The target is the Hpt domain-containing protein from Arthrobacter sp. H14.

Target sequence: MTVASAENRRFVDAAVLQAFENEIGDPVIAREFVRDFVGVWADRYEKLATAVARRDRAAALDAVLSIKITSLMLGAALLAELASDLEDLIRQSDMDGAIAGMPHLLLCGNQTVEVLRNEQL

Starting binder sequence: EFYFDRSFFYELIHLKKRYPKSFTKIARVYFKTYVREEGIEFDEEIEKMFEKVLELFKKYSLKETKKILLG

Modelled complex:
């Protein structure tokens, strides 16, 4: 394990990702899901950001839960934690808190997808 | 009331669009992850309900399935 590999485990838990791949049972399908997670990240972030900015609680919940659950599937625990924090704020109708949390989500998500791109694709 | 909220159905619809041939495999992993994280009791009843949802995706078009699940 290199120093870069240890830092990357902060964003993607290799054991969880391996468990996802094993549960799928087809490495081609698992890699395709990872590729699509990476490819749709910007759109998922934008959908959430738009909903939060317009204070559309229902649309924001739809978008943030999608990010949280798919992140958990792939072992992206930090991204999932930030999504869960935003989910809590949105459920409380604290849209100003959600707006304030969006930059951290973006930075973490960008790093998460970069790790997945470099290690799995 | 349903165990599954609308975000769950929206994501299944997304998965069916993106992975029409692999949908069932990916949807099962999503279902298990969702149930665990939402604190829903995993039992035969929720599994049976999920299998009924999967059968809708097999039996009907995506547009029809979306109408059934989401209105």
């Amino acid at each position: 394990m290199t120093v870069a590999s240890a830092e990357n485990r902060r964003f993607v838990d290799a054991a969880v990702l391996q468990a996802f791949e094993n549960e799928i049972g087809d490495p081609v399908i698992a890699r395709e899901f990872v590729r699509d997670f990476v490819g749709v990240w910007a759109d998922r972030y934008e959908k959430l950001a738009t909903a939060v900015a317009r204070r559309d609680r229902a649309a924001a919940l739809d978008a943030v839960l999608s990010i949280k659950i798919t992140s958990l599937m792939l072992g992206a625990a930090l991204l999932a934690e930030l999504a869960s924090d935003l989910e809590d704020l949105i459920r409380q109708s604290d849209m100003d808190g959600a707006i304030a949390g969006m930059p951290h989500l973006l930075l973490c998500g960008n790093q998460t997808v970069e790790v997945l791109r470099n290690e799995q694709l | 009331e349903f165990y599954f909220d609308r975000s769950f159905f929206y994501e299944l619809i997304h998965l069916k669009k993106r992975y029409p041939k692999s949908f069932t495999k990916i949807a099962r992993v999503y279902f298990k992850t969702y149930v665990r994280e939402e604190g829903i009791e995993f039992d035969e009843e929720i599994e049976k309900m999920f299998e009924k949802v999967l059968e809708l995706f097999k039996k009907y078009s995506l547009k029809e399935t979306k109408k059934i699940l989401l209105g």

Every structure and binding outcome here comes from prediction, and none has been measured.

What happens when the binder's second helix takes the mutation I26S?

Prediction: The variant comes out far behind. Binder Ile26 lies against target Ile29 and Phe33, whereas serine reaches only Phe33. A small polar side chain probably covers this hydrophobic patch poorly.

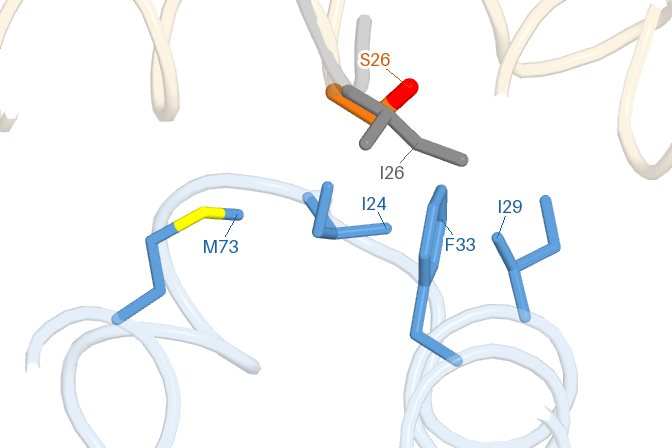
I26S beside target Ile24, Ile29, Phe33 and Met73, with the old side chain gray, the new one orange and target residues blue. Dashes in these pictures mark polar contacts in a single prediction; the text goes by what most predictions agree on, which may be fewer bonds.

What do R6K, I26L and T33N do together?

Prediction: They destabilize the complex. Binder Leu26 preserves the contacts with target Ile29 and Phe33, but Lys6 lacks arginine's salt bridge to target Asp62, and Asn33 loses target Ile69. Any of the three could contribute.

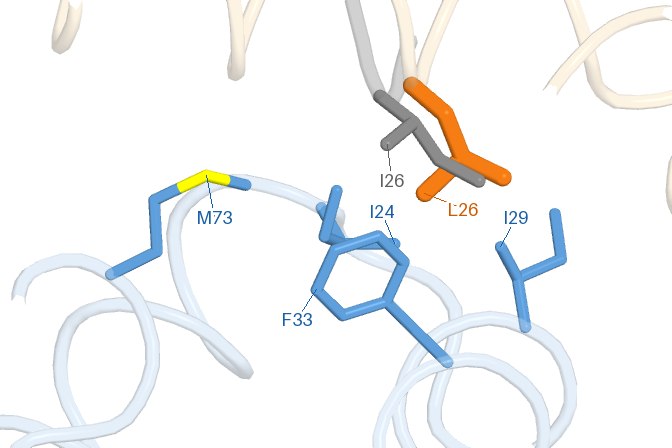
I26L with target Ile24, Ile29, Phe33 and Met73.

How does the binder fare with E11Y, I26W and E37P?

Prediction: It falls far behind the parent sequence. No reliable binding arrangement emerges, so the new contacts are unknown. Tyrosine cannot reproduce binder Glu11's salt bridge to target Arg44, tryptophan may crowd its site, and proline may distort the second helix.

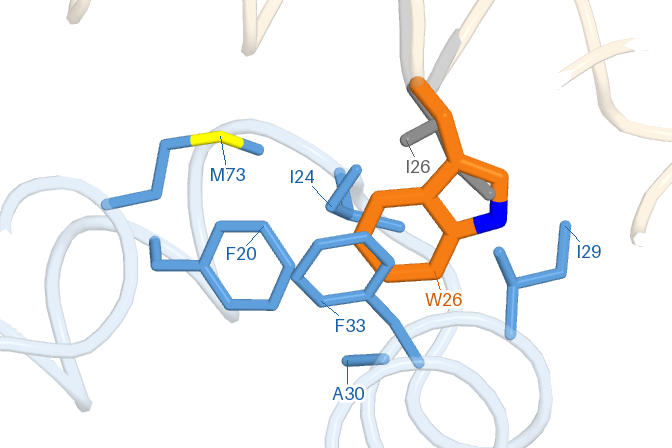
I26W laid onto the parent's pose, with target Phe20, Ile24, Ile29, Phe33 and Met73.

And if the mutations are S7N, Y19W and T33A?

Prediction: The complex is strongly destabilized. Binder Asn7 loses touch with target Asp62, and Trp19 keeps tyrosine's neighbors without its hydrogen bond to target Asp36. Ala33 only grazes target Ile69 and Met73, suggesting that it is too small for that hydrophobic surface.

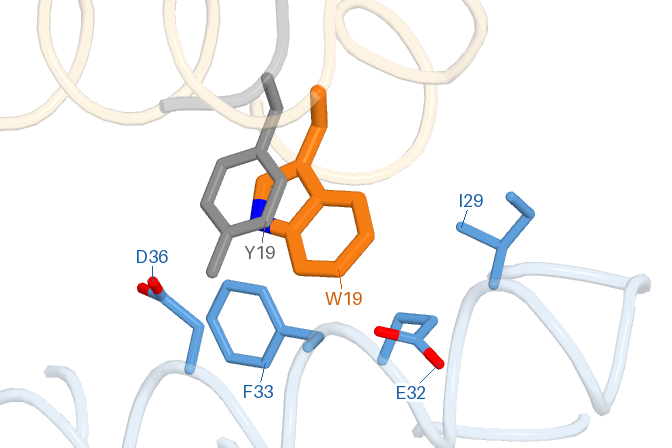
Y19W with target Ile29, Glu32, Phe33 and Asp36.

What follows from Y10K, E37D and K67E?

Prediction: This variant comes out ahead and becomes the parent sequence. Binder Lys10 adds a salt bridge to target Asp62 where tyrosine only touched it, although binder Arg6 loses its own. Asp37 stays against target Ile69 and Leu72 and gains a salt bridge to Lys68, while binder position 67 makes no lasting contact. Complementary charges may explain the gain, but no mutation is isolated.

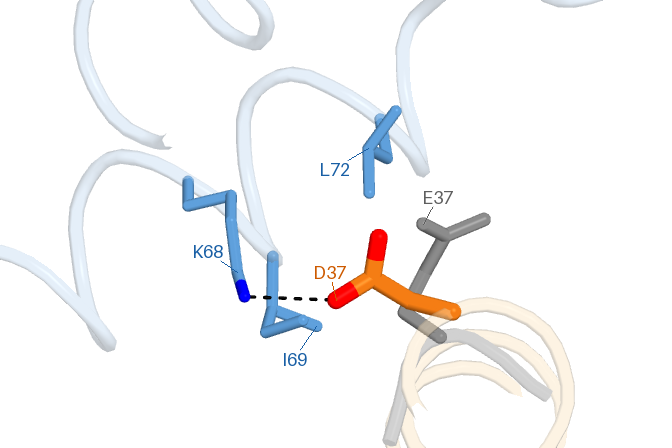
E37D with target Lys68, Ile69 and Leu72.

Where do R18M, K25L and Y34E leave the design?

Prediction: It comes out behind. Binder Met18 still touches target Asp36 but cannot form arginine's salt bridge, and Glu34 gives up tyrosine's contact with target Leu65. Binder position 25 stays peripheral, so the other two are the likelier causes.

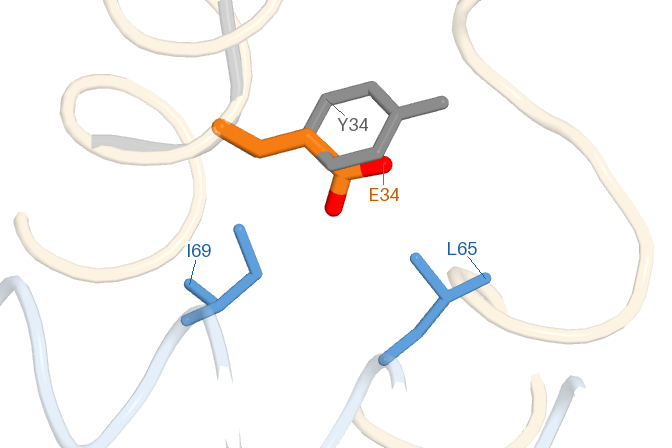
Y34E with target Leu65 and Ile69.

What does S7G do on its own?

Prediction: It stabilizes the complex and is carried forward. Binder Ser7 touched target Asp62 and Leu65 and hydrogen-bonded to Asp62; glycine makes that bond through its backbone. Binder Arg6 regains its salt bridge and bonds to the backbone of target Ala58, while binder Asp5 meets target Leu65. Removing the side chain may let the first helix settle closer.

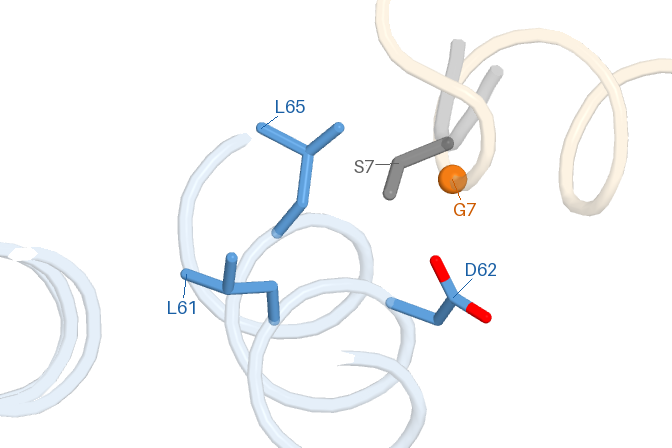
S7G with target Leu61, Asp62 and Leu65.

How does the first helix respond to K10I, E11R and L15V?

Prediction: The variant lands far behind. Binder Ile10 loses the salt bridge to target Asp62, and Arg11 loses glutamate's links to target Arg44 and Ser66, touching Leu65 instead. Val15 no longer reaches target Phe33. Removing two charge pairs and putting a positive charge near Arg44 is plausibly costly.

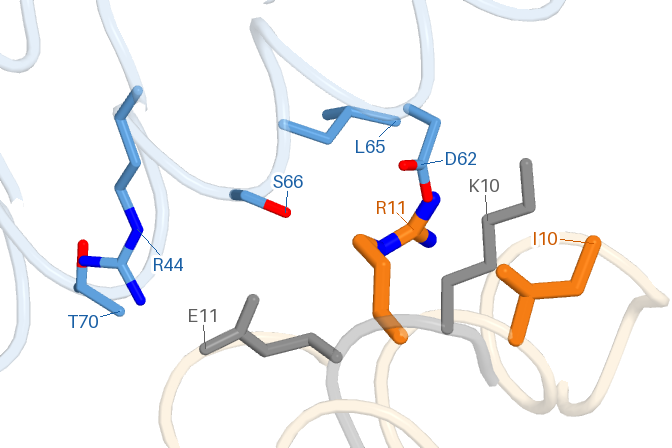
E11R and K10I with target Arg44, Asp62, Leu65, Ser66 and Thr70.

What about the neighboring pair K25N and I26A?

Prediction: Together they greatly destabilize the complex. Binder Asn25 gains a hydrogen bond to the backbone of target Ile24, but Ala26 abandons target Ile29 and Phe33. As with serine, shrinking position 26 appears to leave the hydrophobic patch underfilled.

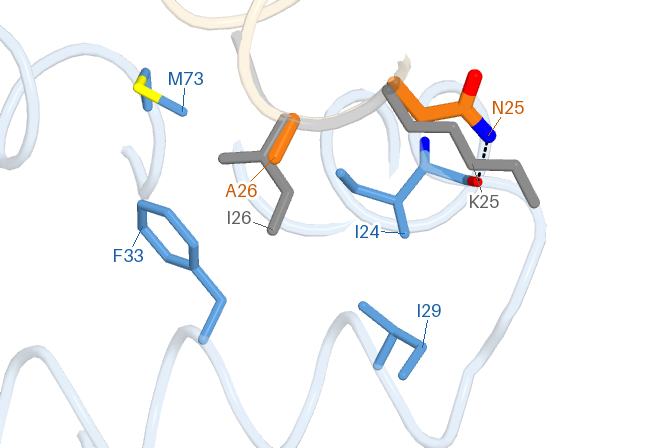
I26A and K25N with target Ile24, Ile29, Phe33 and Met73.

What comes of combining E11H, K32L and T33P?

Prediction: The design drops far behind. Binder His11 and Leu32 lose the salt bridges to target Arg44 and Glu23, respectively. Of threonine's contacts with target Ile69, Leu72 and Met73, Pro33 retains only Leu72, and it may also disrupt the helix.

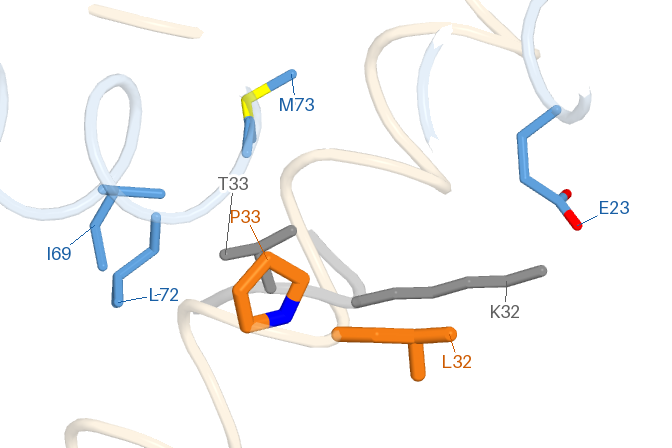
T33P and K32L with target Glu23, Ile69, Leu72 and Met73.

How do K10M and Y34W compare with the parent sequence?

Prediction: A large destabilization results. Binder Met10 rests against target Asp62 with no charge to pair with it. Trp34 keeps target Ile69 but loses Leu65, so a larger ring does not necessarily cover more of the target.

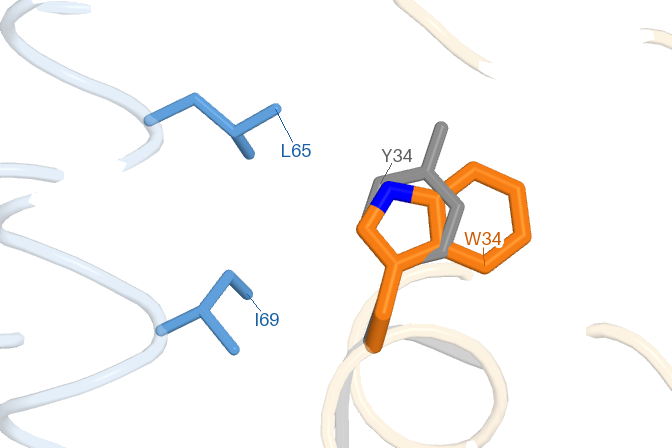
Y34W with target Leu65 and Ile69.

What is the effect of D37N alone?

Prediction: It comes out about level, and the parent sequence stays. Binder Asn37 keeps target Ile69 and Leu72, losing both the salt bridge to target Lys68 and the like-charge encounter with target Glu87. Those effects may cancel, or the charge may matter little.

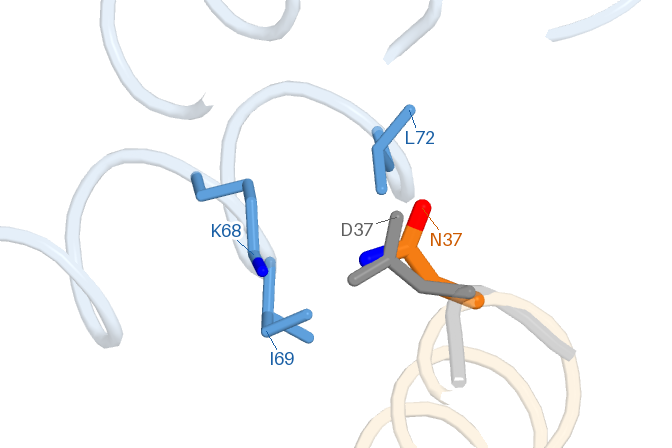
D37N with target Lys68, Ile69 and Leu72.

Suppose the binder takes R6L and D37Y instead?

Prediction: The complex is destabilized. Binder Leu6 touches target Asp62 but loses arginine's salt bridge and its bond to target Ala58. Tyr37 keeps only target Leu72, while binder Glu38 pairs with target Lys68. Since asparagine was tolerated, any cost at position 37 probably reflects bulk more than charge.

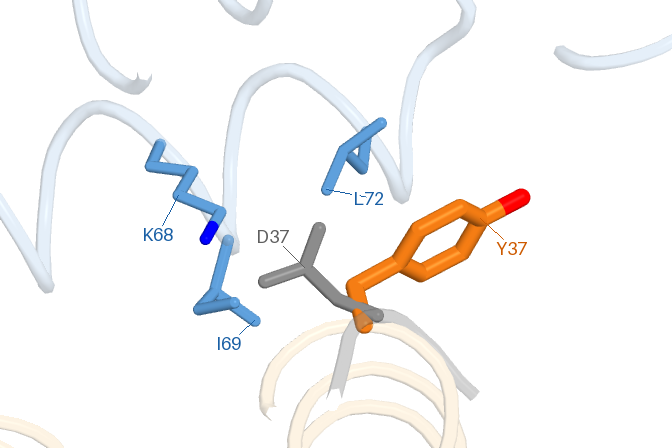
D37Y with target Lys68, Ile69 and Leu72.

What changes with R6F, F8N and E11D?

Prediction: The parent sequence stays ahead. Binder Phe6 loses arginine's polar links to target Ala58 and Asp62, and position 8 still only brushes target Leu65. Asp11 keeps the hydrogen bond to target Ser66 but not the salt bridge to Arg44, suggesting that reach matters as well as charge.

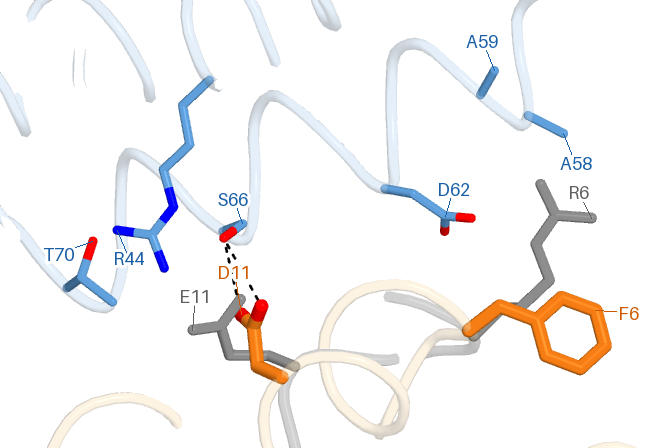
E11D and R6F with target Arg44, Ala58, Ala59, Asp62, Ser66 and Thr70.

What happens with Y19L and P20G, where the first helix runs into a loop?

Prediction: The pair stabilizes the complex and joins the parent sequence. Binder Tyr19 touched target Glu32, Phe33 and Asp36, whereas leucine touches only Glu32, and binder position 20 has no persistent partner either way. These contacts do not explain the gain. However, binder His14 now hydrogen-bonds to target Asp36 and meets Val40, so a smaller side chain or a more flexible loop may let the helix shift.

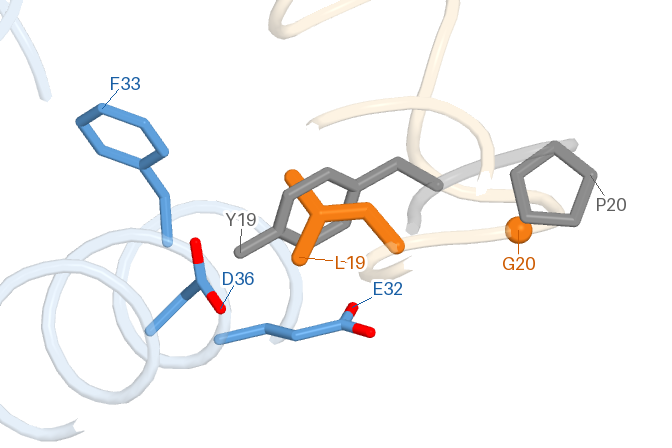
Y19L and P20G with target Glu32, Phe33 and Asp36.

And what does V29L do?

Prediction: Stability is essentially unchanged, and the mutation is not kept. Binder Leu29 touches the same target residues as valine: Phe20, Glu23, Ile24 and Met73. The site seems to accept the extra carbon without rewarding it.

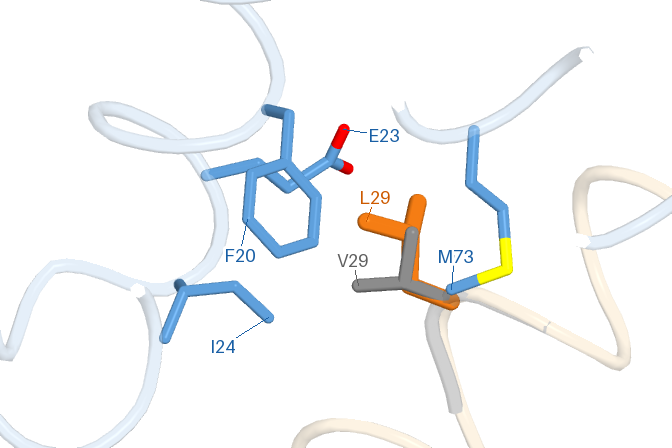
V29L with target Phe20, Glu23, Ile24 and Met73.

The best design carries S7G, Y10K, Y19L, P20G, E37D and K67E. It comes out far ahead of the starting binder, with a confidently predicted interface.

Final binder sequence: EFYFDRGFFKELIHLKKRLGKSFTKIARVYFKTYVRDEGIEFDEEIEKMFEKVLELFKKYSLKETKEILLG

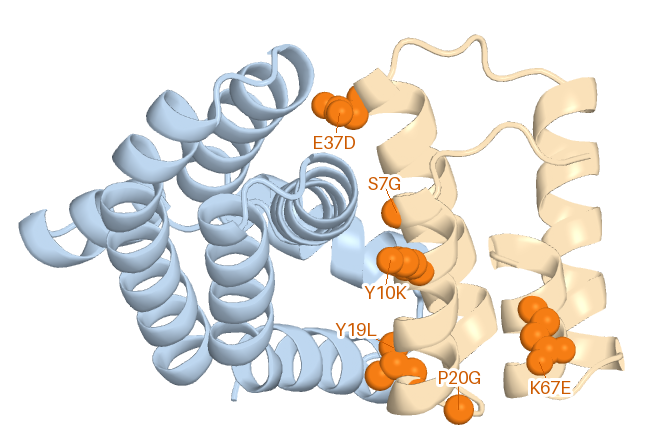
The final complex, with the target pale blue, the binder pale orange and side chains that differ from the start as orange spheres.

What does this target want from a binder? Along the binder's first helix, the predictions favor matched charges with enough reach: Arg6 and Lys10 for target Asp62, Glu11 for target Arg44 and Ser66, and Arg18 for target Asp36. Glycine is favored at binder position 7, and Leu19 with Gly20 as a pair.

Along the second helix, they favor well-fitted hydrophobic contacts. Binder Ile26 covers target Ile29 and Phe33, and valine or leucine serves at position 29. Binder Tyr30, Thr33 and Tyr34 gather around target Ile69, reaching Met73 on one side and Leu65 on the other. At the edges, binder Lys32 pairs with target Glu23, and position 37 takes a compact aspartate or asparagine.

The predictions argue against small residues at binder position 26, tryptophan at 26 or 34, proline within the second helix, and removing the first helix's salt bridges. Of these warnings, only serine at position 26 rests on a single mutation; the others are inferred from combinations.